Biochemist: Which surface of RuvA, the bacterial Holliday junction branch migration subunit, does this 75-residue minibinder cover?

The target sequence is: MIGLLRGKVIFKQAPELLLEVHGVGYELQASMNTFYGLPSDRAAEVTLYTHFVVREDAQTLFGFSTQEERALFRHLLKVNGIGPKMALAIVSGMTATEFASFVHAGDATALSRIPGVGKKTAERLIIEMRDRLPKTEDSATTRSPQGALATPENPLSATDEAMNALLALGYKPAQASKMIAPLENTELSVEEIIRQALRSSLK

The starting binder is: GALRELAEDYLDFFENQGLLDSPYLLAFFFRQFRRYVEENADDDDDDDDERKRIMMEALDLYWDLLQERRRRRRQ

Predicted complex (target, then binder):
């Protein structure tokens, strides 16, 4: 089993990496946290924790910057309907601690803001991962009655979806409302509302 | 520069997985880039106005690159 590789990055095009280890090139699929942490000096060595999948007709390496990230990836692959593509997106979007907190709080809205994770997938993650993730101090202190009562609704208005995106970014509700208020009378898309709200917050 | 390379990596990651049309990509990128700026800040780079300027440049660059990729896919 290949559990760790240390070498130099020869080629990258996310999520793909080619890592040279003593003259051998290993093709990997890596999390965005791995790409985020790659050294600019191509002579510098990188250490990746790996998950090796062997199938009858394929062999695939997945690479992670930390053992914690790899552990979450392995847990996600055990959930029915979660493939490697979606598992990589999840571990790239939040830490294992953040993911565990959302799962234990039942916060499907936060989980569905990960590109590729829809309402049904978020609900399945909550149900199936709750027992796979150790309870954390944050989970115990952040358990929310709203999380237990929150069910995904019908598609929200563009401003409501933008509001939820700002809340997931950590803005307080009052602050997010202030950022969106000038945009409520526009016909802007969700993305454009988010863009303009974020731009206004940076002035 | 480094900002463009980071933005291209994020876009490559989601484009190669067929997720380029998600309405939450911009917020996703912003969250990750904000973390990057905060983790790489030192005493010289702790100016809030400078961080805001860098974040604004990142937001605008990322948006332009995203729209360009979507146009090419539709061609």
């Amino acid at each position: 089993m290949i559990g760790l590789l240390r070498g130099k990055v020869i080629f990258k095009q996310a999520p793909e990496l080619l890592l040279e280890v003593h003259g051998v090139g290993y093709e990997l699929q890596a999390s965005m946290n791995t790409f985020y942490g790659l050294p600019s000096d191509r002579a510098a060595e990188v250490t990746l924790y790996t998950h090796f999948v062997v199938r009858e007709d394929a062999q695939t390496l997945f690479g992670f910057s930390t053992q914690e990230e790899r552990a979450l990836f392995r847990h996600l692959l055990k959930v029915n309907g979660i493939g490697p593509k979606m598992a990589l997106a999840i571990v790239s979007g939040m830490t294992a601690t953040e993911f565990a907190s959302f799962v234990h709080a039942g916060d499907a809205t936060a989980l569905s803001r990960i590109p590729g994770v829809g309402k049904k997938t978020a609900e399945r993650l909550i149900i199936e991962m709750r027992d796979r993730l150790p309870k954390t101090e944050d989970s115990a202190t952040t358990r929310s009655p709203q999380g237990a009562l929150a069910t995904p609704e019908n598609p929200l208005s563009a401003t409501d979806e933008a509001m939820n995106a700002l809340l997931a970014l950590g803005y307080k509700p009052a602050q997010a409302s202030k950022m969106i208020a000038p945009l409520e009378n526009t016909e802007l898309s969700v993305e454009e509302i988010i863009r303009q709200a974020l731009r206004s917050s940076l002035k | 520069g480094a900002l463009r390379e980071l933005a291209e990596d994020y876009l490559d990651f989601f484009e190669n997985q067929g997720l380029l049309d998600s309405p939450y990509l911009l917020a996703f990128f912003f969250r990750q880039f904000r973390r990057y700026v905060e983790e790489n800040a030192d005493d010289d780079d702790d100016d809030d106005d400078e961080r805001k300027r860098i974040m604004m440049e990142a937001l605008d660059l990322y948006w332009d690159l995203l729209q360009e990729r979507r146009r090419r896919r539709r061609q």

Structural biologist: A largely helical one. Binder helix 1 lies against target P15, M32 and Y36, helix 2 runs past G93, P115 and L169, and helix 3 follows E191 to L202. Every structure and outcome here is computed, with no binder made or tested.

Biochemist: Is M55W, in binder helix 3, favourable for binding?

Structural biologist: No, it is predicted to be strongly unfavourable. Methionine packs against target L202, whereas tryptophan meets L169, and binder F30 also loses L202. The bulky ring probably disrupts the packing there.

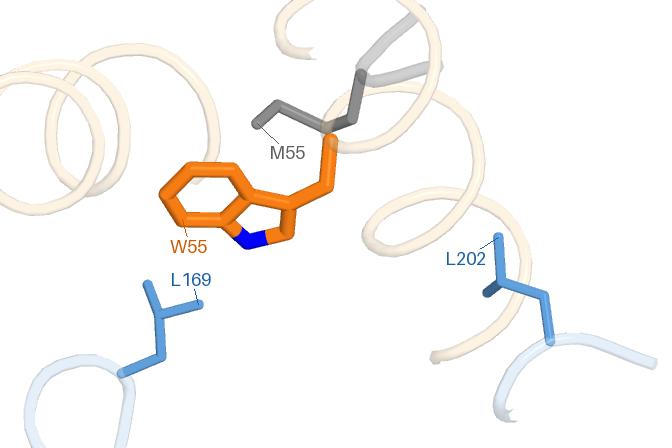
M55W near target L169 and L202, with the old side chain gray, the new one orange and target residues blue. Here and below, any dashes link polar atoms that lie close in one sampled model; a bond that most other predictions lack is treated as absent in the text.

Biochemist: What do L25K and L26A, in helix 2, do to the interaction?

Structural biologist: They loosen it greatly in the prediction. The leucines rest on target P115 and R195, but the mutant has no reliable placement, so its contacts are unknown. Losing nonpolar surface is a plausible cause, though neither mutation is isolated.

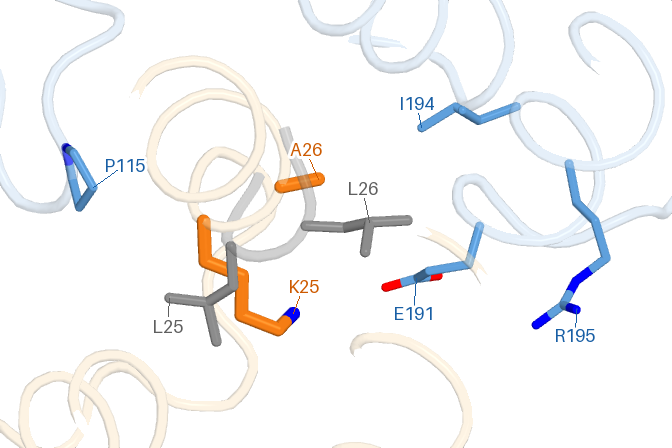
L25K and L26A with target P115, E191, I194 and R195.

Biochemist: With F28M, also in helix 2, how would the binder fare against the baseline?

Structural biologist: Likely better, by the prediction. Methionine keeps the ring's contacts with target G93 and P115, and binder Q32 gains a hydrogen bond to target Y36. A flexible chain may fit this spot more easily. This candidate becomes the baseline.

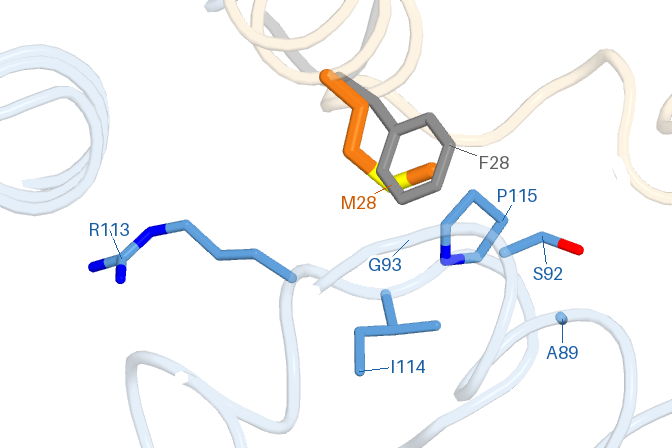
F28M among target S92, G93, I114 and P115.

Biochemist: Are L6K and F13L, in helix 1, favourable?

Structural biologist: No, the pair is predicted to be unfavourable. K6 still packs against target Y36 and adds a hydrogen bond to its backbone. L13 keeps target P15 and M32 but loses A14, S31, L88 and S92. I suspect leucine is too small for that patch, although both mutations could contribute.

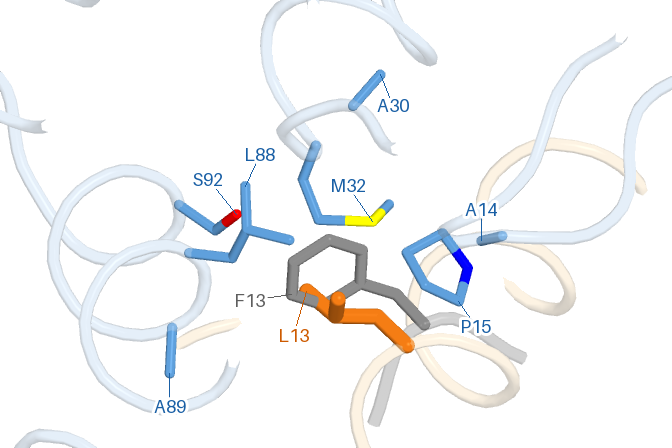
F13L beside target A14, P15, M32, L88 and S92.

Biochemist: What do R34E in helix 2 and L59F in helix 3 do?

Structural biologist: The modelled interaction becomes much looser. R34 donates a hydrogen bond to the backbone of target L169, which glutamate cannot do, and E34 finds no lasting partner. F59 retains target L198 and R199 and adds R195, so the lost bond is the likelier problem.

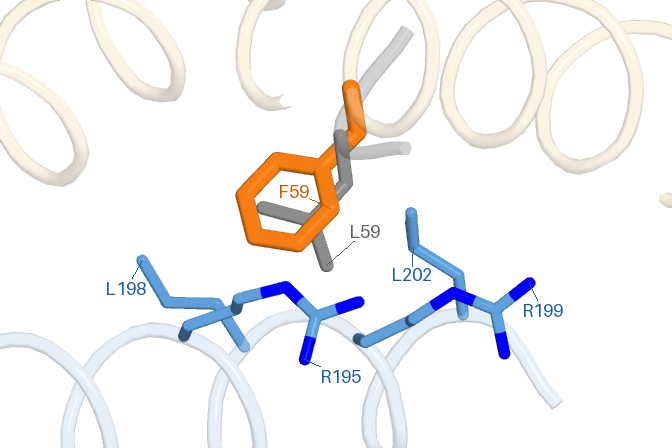
L59F against target R195, L198, R199 and L202.

Biochemist: How would L26F, in helix 2, fare?

Structural biologist: Worse than the baseline, the prediction suggests. Leucine touches target I194 and R195, while phenylalanine trades I194 for L198. Binder R31 and Q32 lose hydrogen bonds to target G93 and Y36, so the larger ring may nudge the helix.

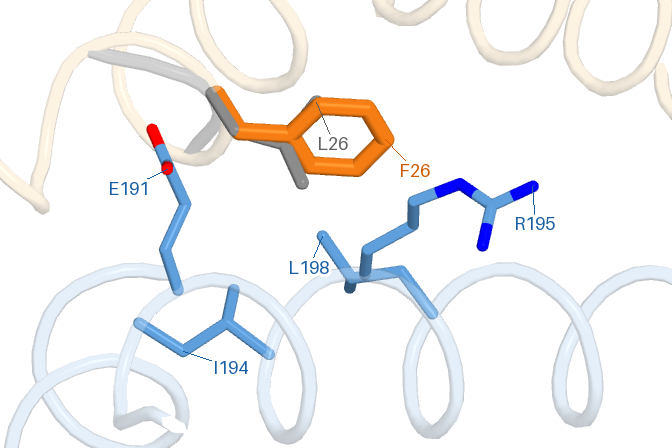
L26F with target E191, I194, R195 and L198.

Biochemist: Is F30H, further along that helix, favourable?

Structural biologist: No, it is computed to be unfavourable. Phenylalanine lies against target L169, L198 and L202, and histidine no longer reaches L202. A smaller, more polar ring presumably suits these leucines less well.

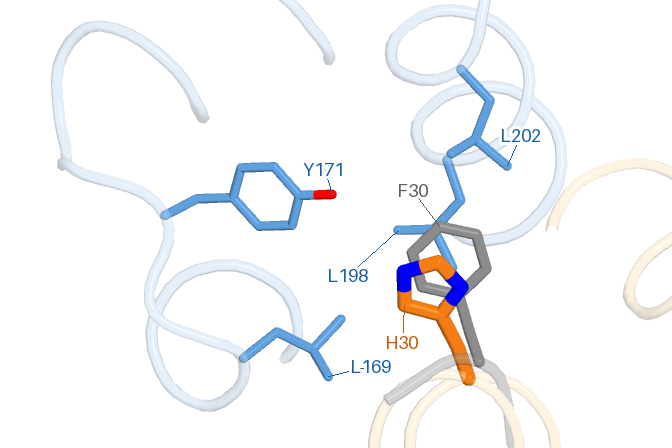
F30H among target L169, Y171, L198 and L202.

Biochemist: What happens with R34M and, in helix 3, R70Q?

Structural biologist: The predicted interaction loosens sharply. The hydrogen bond from R34 to target L169 goes, as does the salt bridge from R70 to target E191, and neither replacement holds a contact. Either loss could matter.

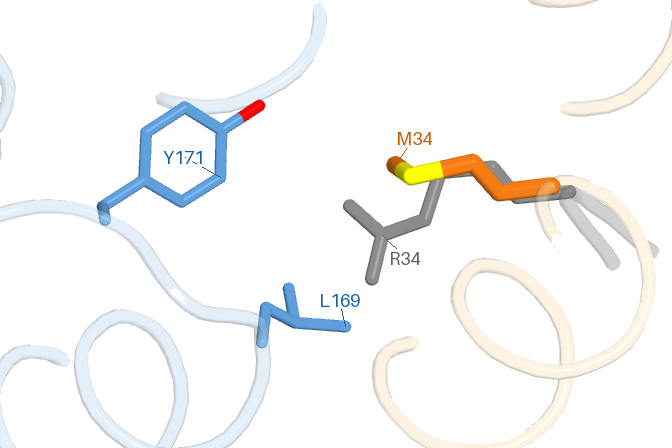
R34M near target L169 and Y171.

Biochemist: How would a candidate with Y10W in helix 1 and Y24N in helix 2 compare?

Structural biologist: It is expected to do better. Y10 touches target M32, while the larger W10 also reaches S92 and Y36, hydrogen bonding to the latter. N24 gives up tyrosine's bond to target E161 but bonds to the backbones of S112 and R113 and packs against P115. Either mutation could explain the gain, and both join F28M in the baseline.

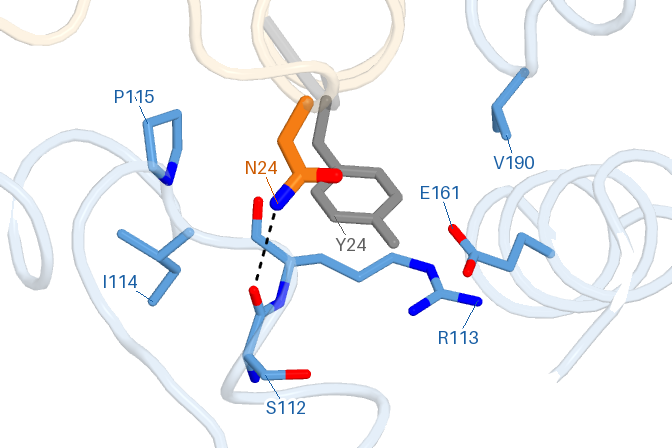
Y24N beside target S112, R113, P115 and E161.

Biochemist: Are M55Q and M56G, in helix 3, favourable?

Structural biologist: No, they are predicted to be unfavourable. Q55 still meets target L202. M56 lies across target R199, L202 and K203, whereas glycine only grazes the first two. Glycine also tends to destabilize helices, making it my main suspect.

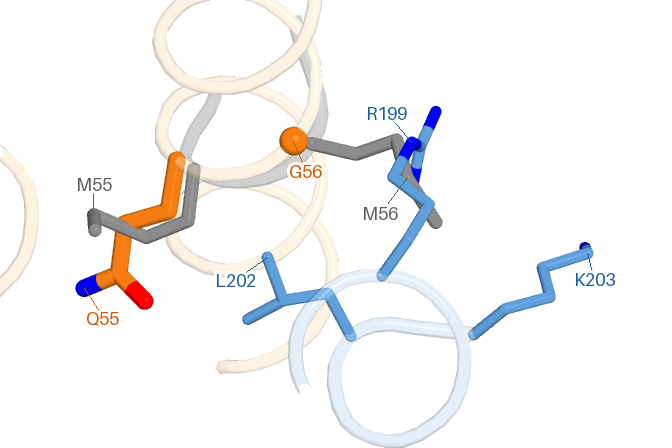
M55Q and M56G with target R199, L202 and K203.

Biochemist: What does M56G do when paired with L6F?

Structural biologist: The computed interaction loosens. F6 keeps leucine's packing on target Y36 and adds a backbone hydrogen bond, but binder E5 and D9 lose their salt bridges to target K12. G56 again leaves little contact, so both sites may contribute.

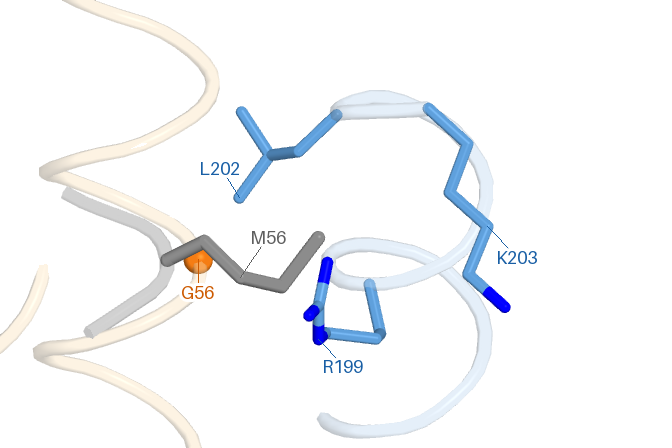
M56G opposite target R199, L202 and K203.

Biochemist: How would R35K and Y36I, in binder helix 2, fare?

Structural biologist: Likely on par with the baseline, according to the prediction. Lysine preserves the salt bridge to target E98, and isoleucine still packs against the target's own Y36. Positive charge and nonpolar contact seem sufficient here. The baseline stays.

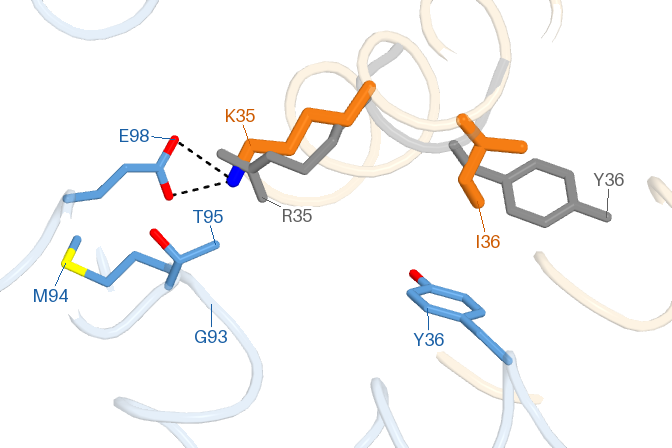
Binder R35K and Y36I with target Y36, G93 and E98.

Biochemist: Is R34Q with M55Q favourable?

Structural biologist: No, it is predicted to be very unfavourable. Q55 keeps target L202, but Q34 loses the bond to target L169, perhaps because glutamine is too short. Binder R31 also ends up near target R113, a like charge.

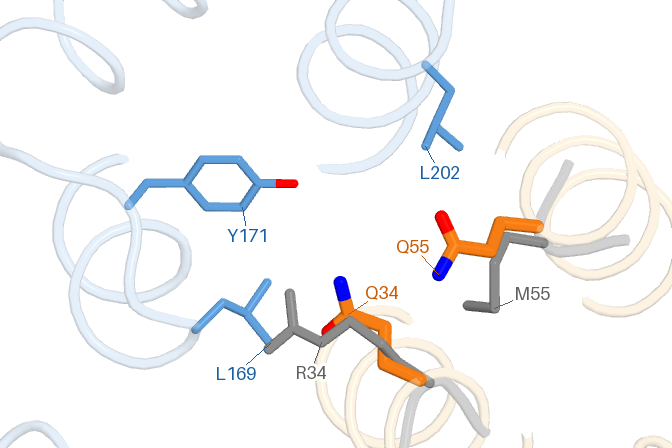
R34Q and M55Q near target L169, Y171 and L202.

Biochemist: And what does R34Q do alongside M56G?

Structural biologist: It loosens the modelled interaction greatly. The bond to target L169 disappears again, along with most of M56's packing. M55Q and M56G together cost less than either does with R34Q, which points to the arginine, though it is never changed alone.

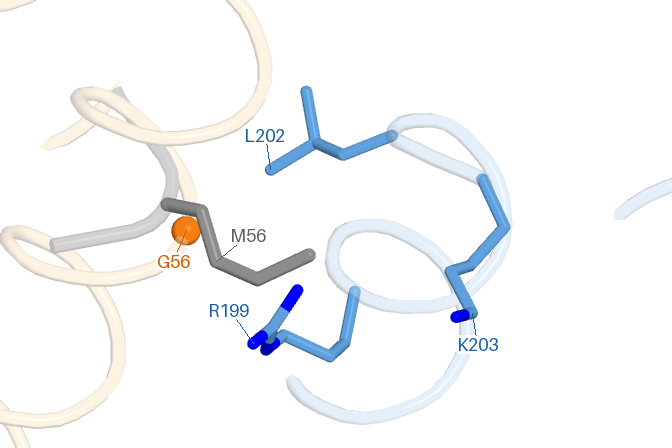
M56G facing target R199, L202 and K203.

Biochemist: How would F13R fare together with M28F, which restores the original ring?

Structural biologist: Far worse, in the prediction, and the binder shifts position. R13 meets target M32 and hydrogen bonds to Y36, but abandons A14, P15, L88, A89 and S92. Position 28 leaves target G93, I114 and P115 for N33. A charge probably suits F13's mostly nonpolar patch poorly, though the pair also undoes an earlier gain.

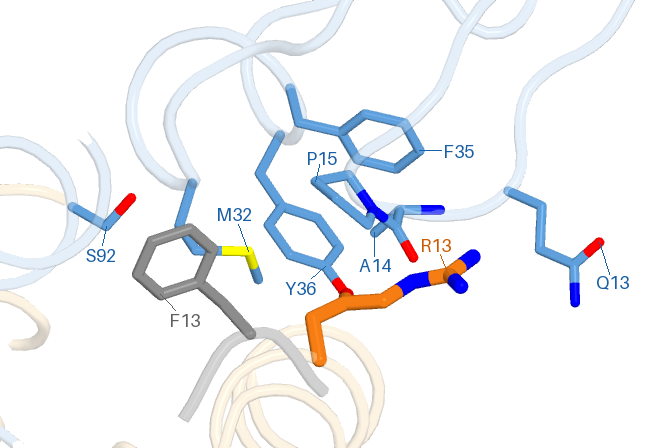
F13R with target A14, P15, M32, Y36 and S92.

Biochemist: Which design comes out best overall?

Structural biologist: The one carrying Y10W, Y24N and F28M. It is predicted to bind far better than the start, with a confidently modelled interface.

Its sequence is: GALRELAEDWLDFFENQGLLDSPNLLAMFFRQFRRYVEENADDDDDDDDERKRIMMEALDLYWDLLQERRRRRRQ

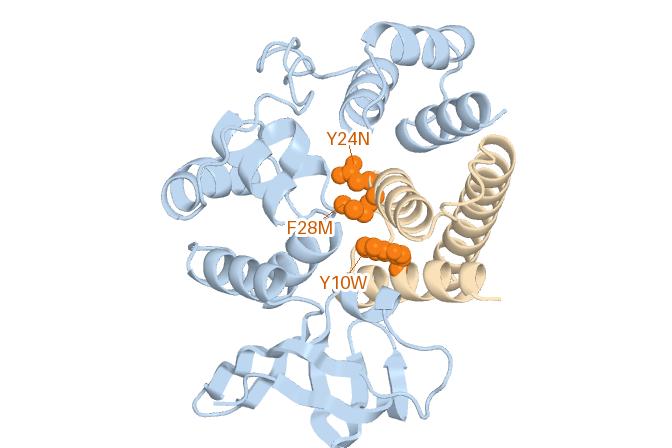
The final complex, with the target pale blue, the binder pale orange and side chains that differ from the start as orange spheres.

Biochemist: So what does this target want from a binder?

Structural biologist: The predictions favor nonpolar packing held in place by hydrogen bonds to the target's backbone. That means binder F13 on the patch around target P15 and M32, flexible M28 by G93 and P115, and F30 against L169 and L198. L25, L26, M55 and M56 supply further packing. W10 and N24 are favored as a pair, a large ring by target Y36 and a short polar group by S112 and R113.

Binder R34 appears important for reaching the backbone of target L169. Positive side chains face target E98 and E191, and binder positions 35 and 36 tolerate lysine and isoleucine together.

The predictions argue against bulky rings at binder positions 26 and 55 and histidine at 30. On the evidence of paired mutations, they also disfavor replacing R34, shrinking or charging F13, stripping away L25 and L26, and putting glycine at 56.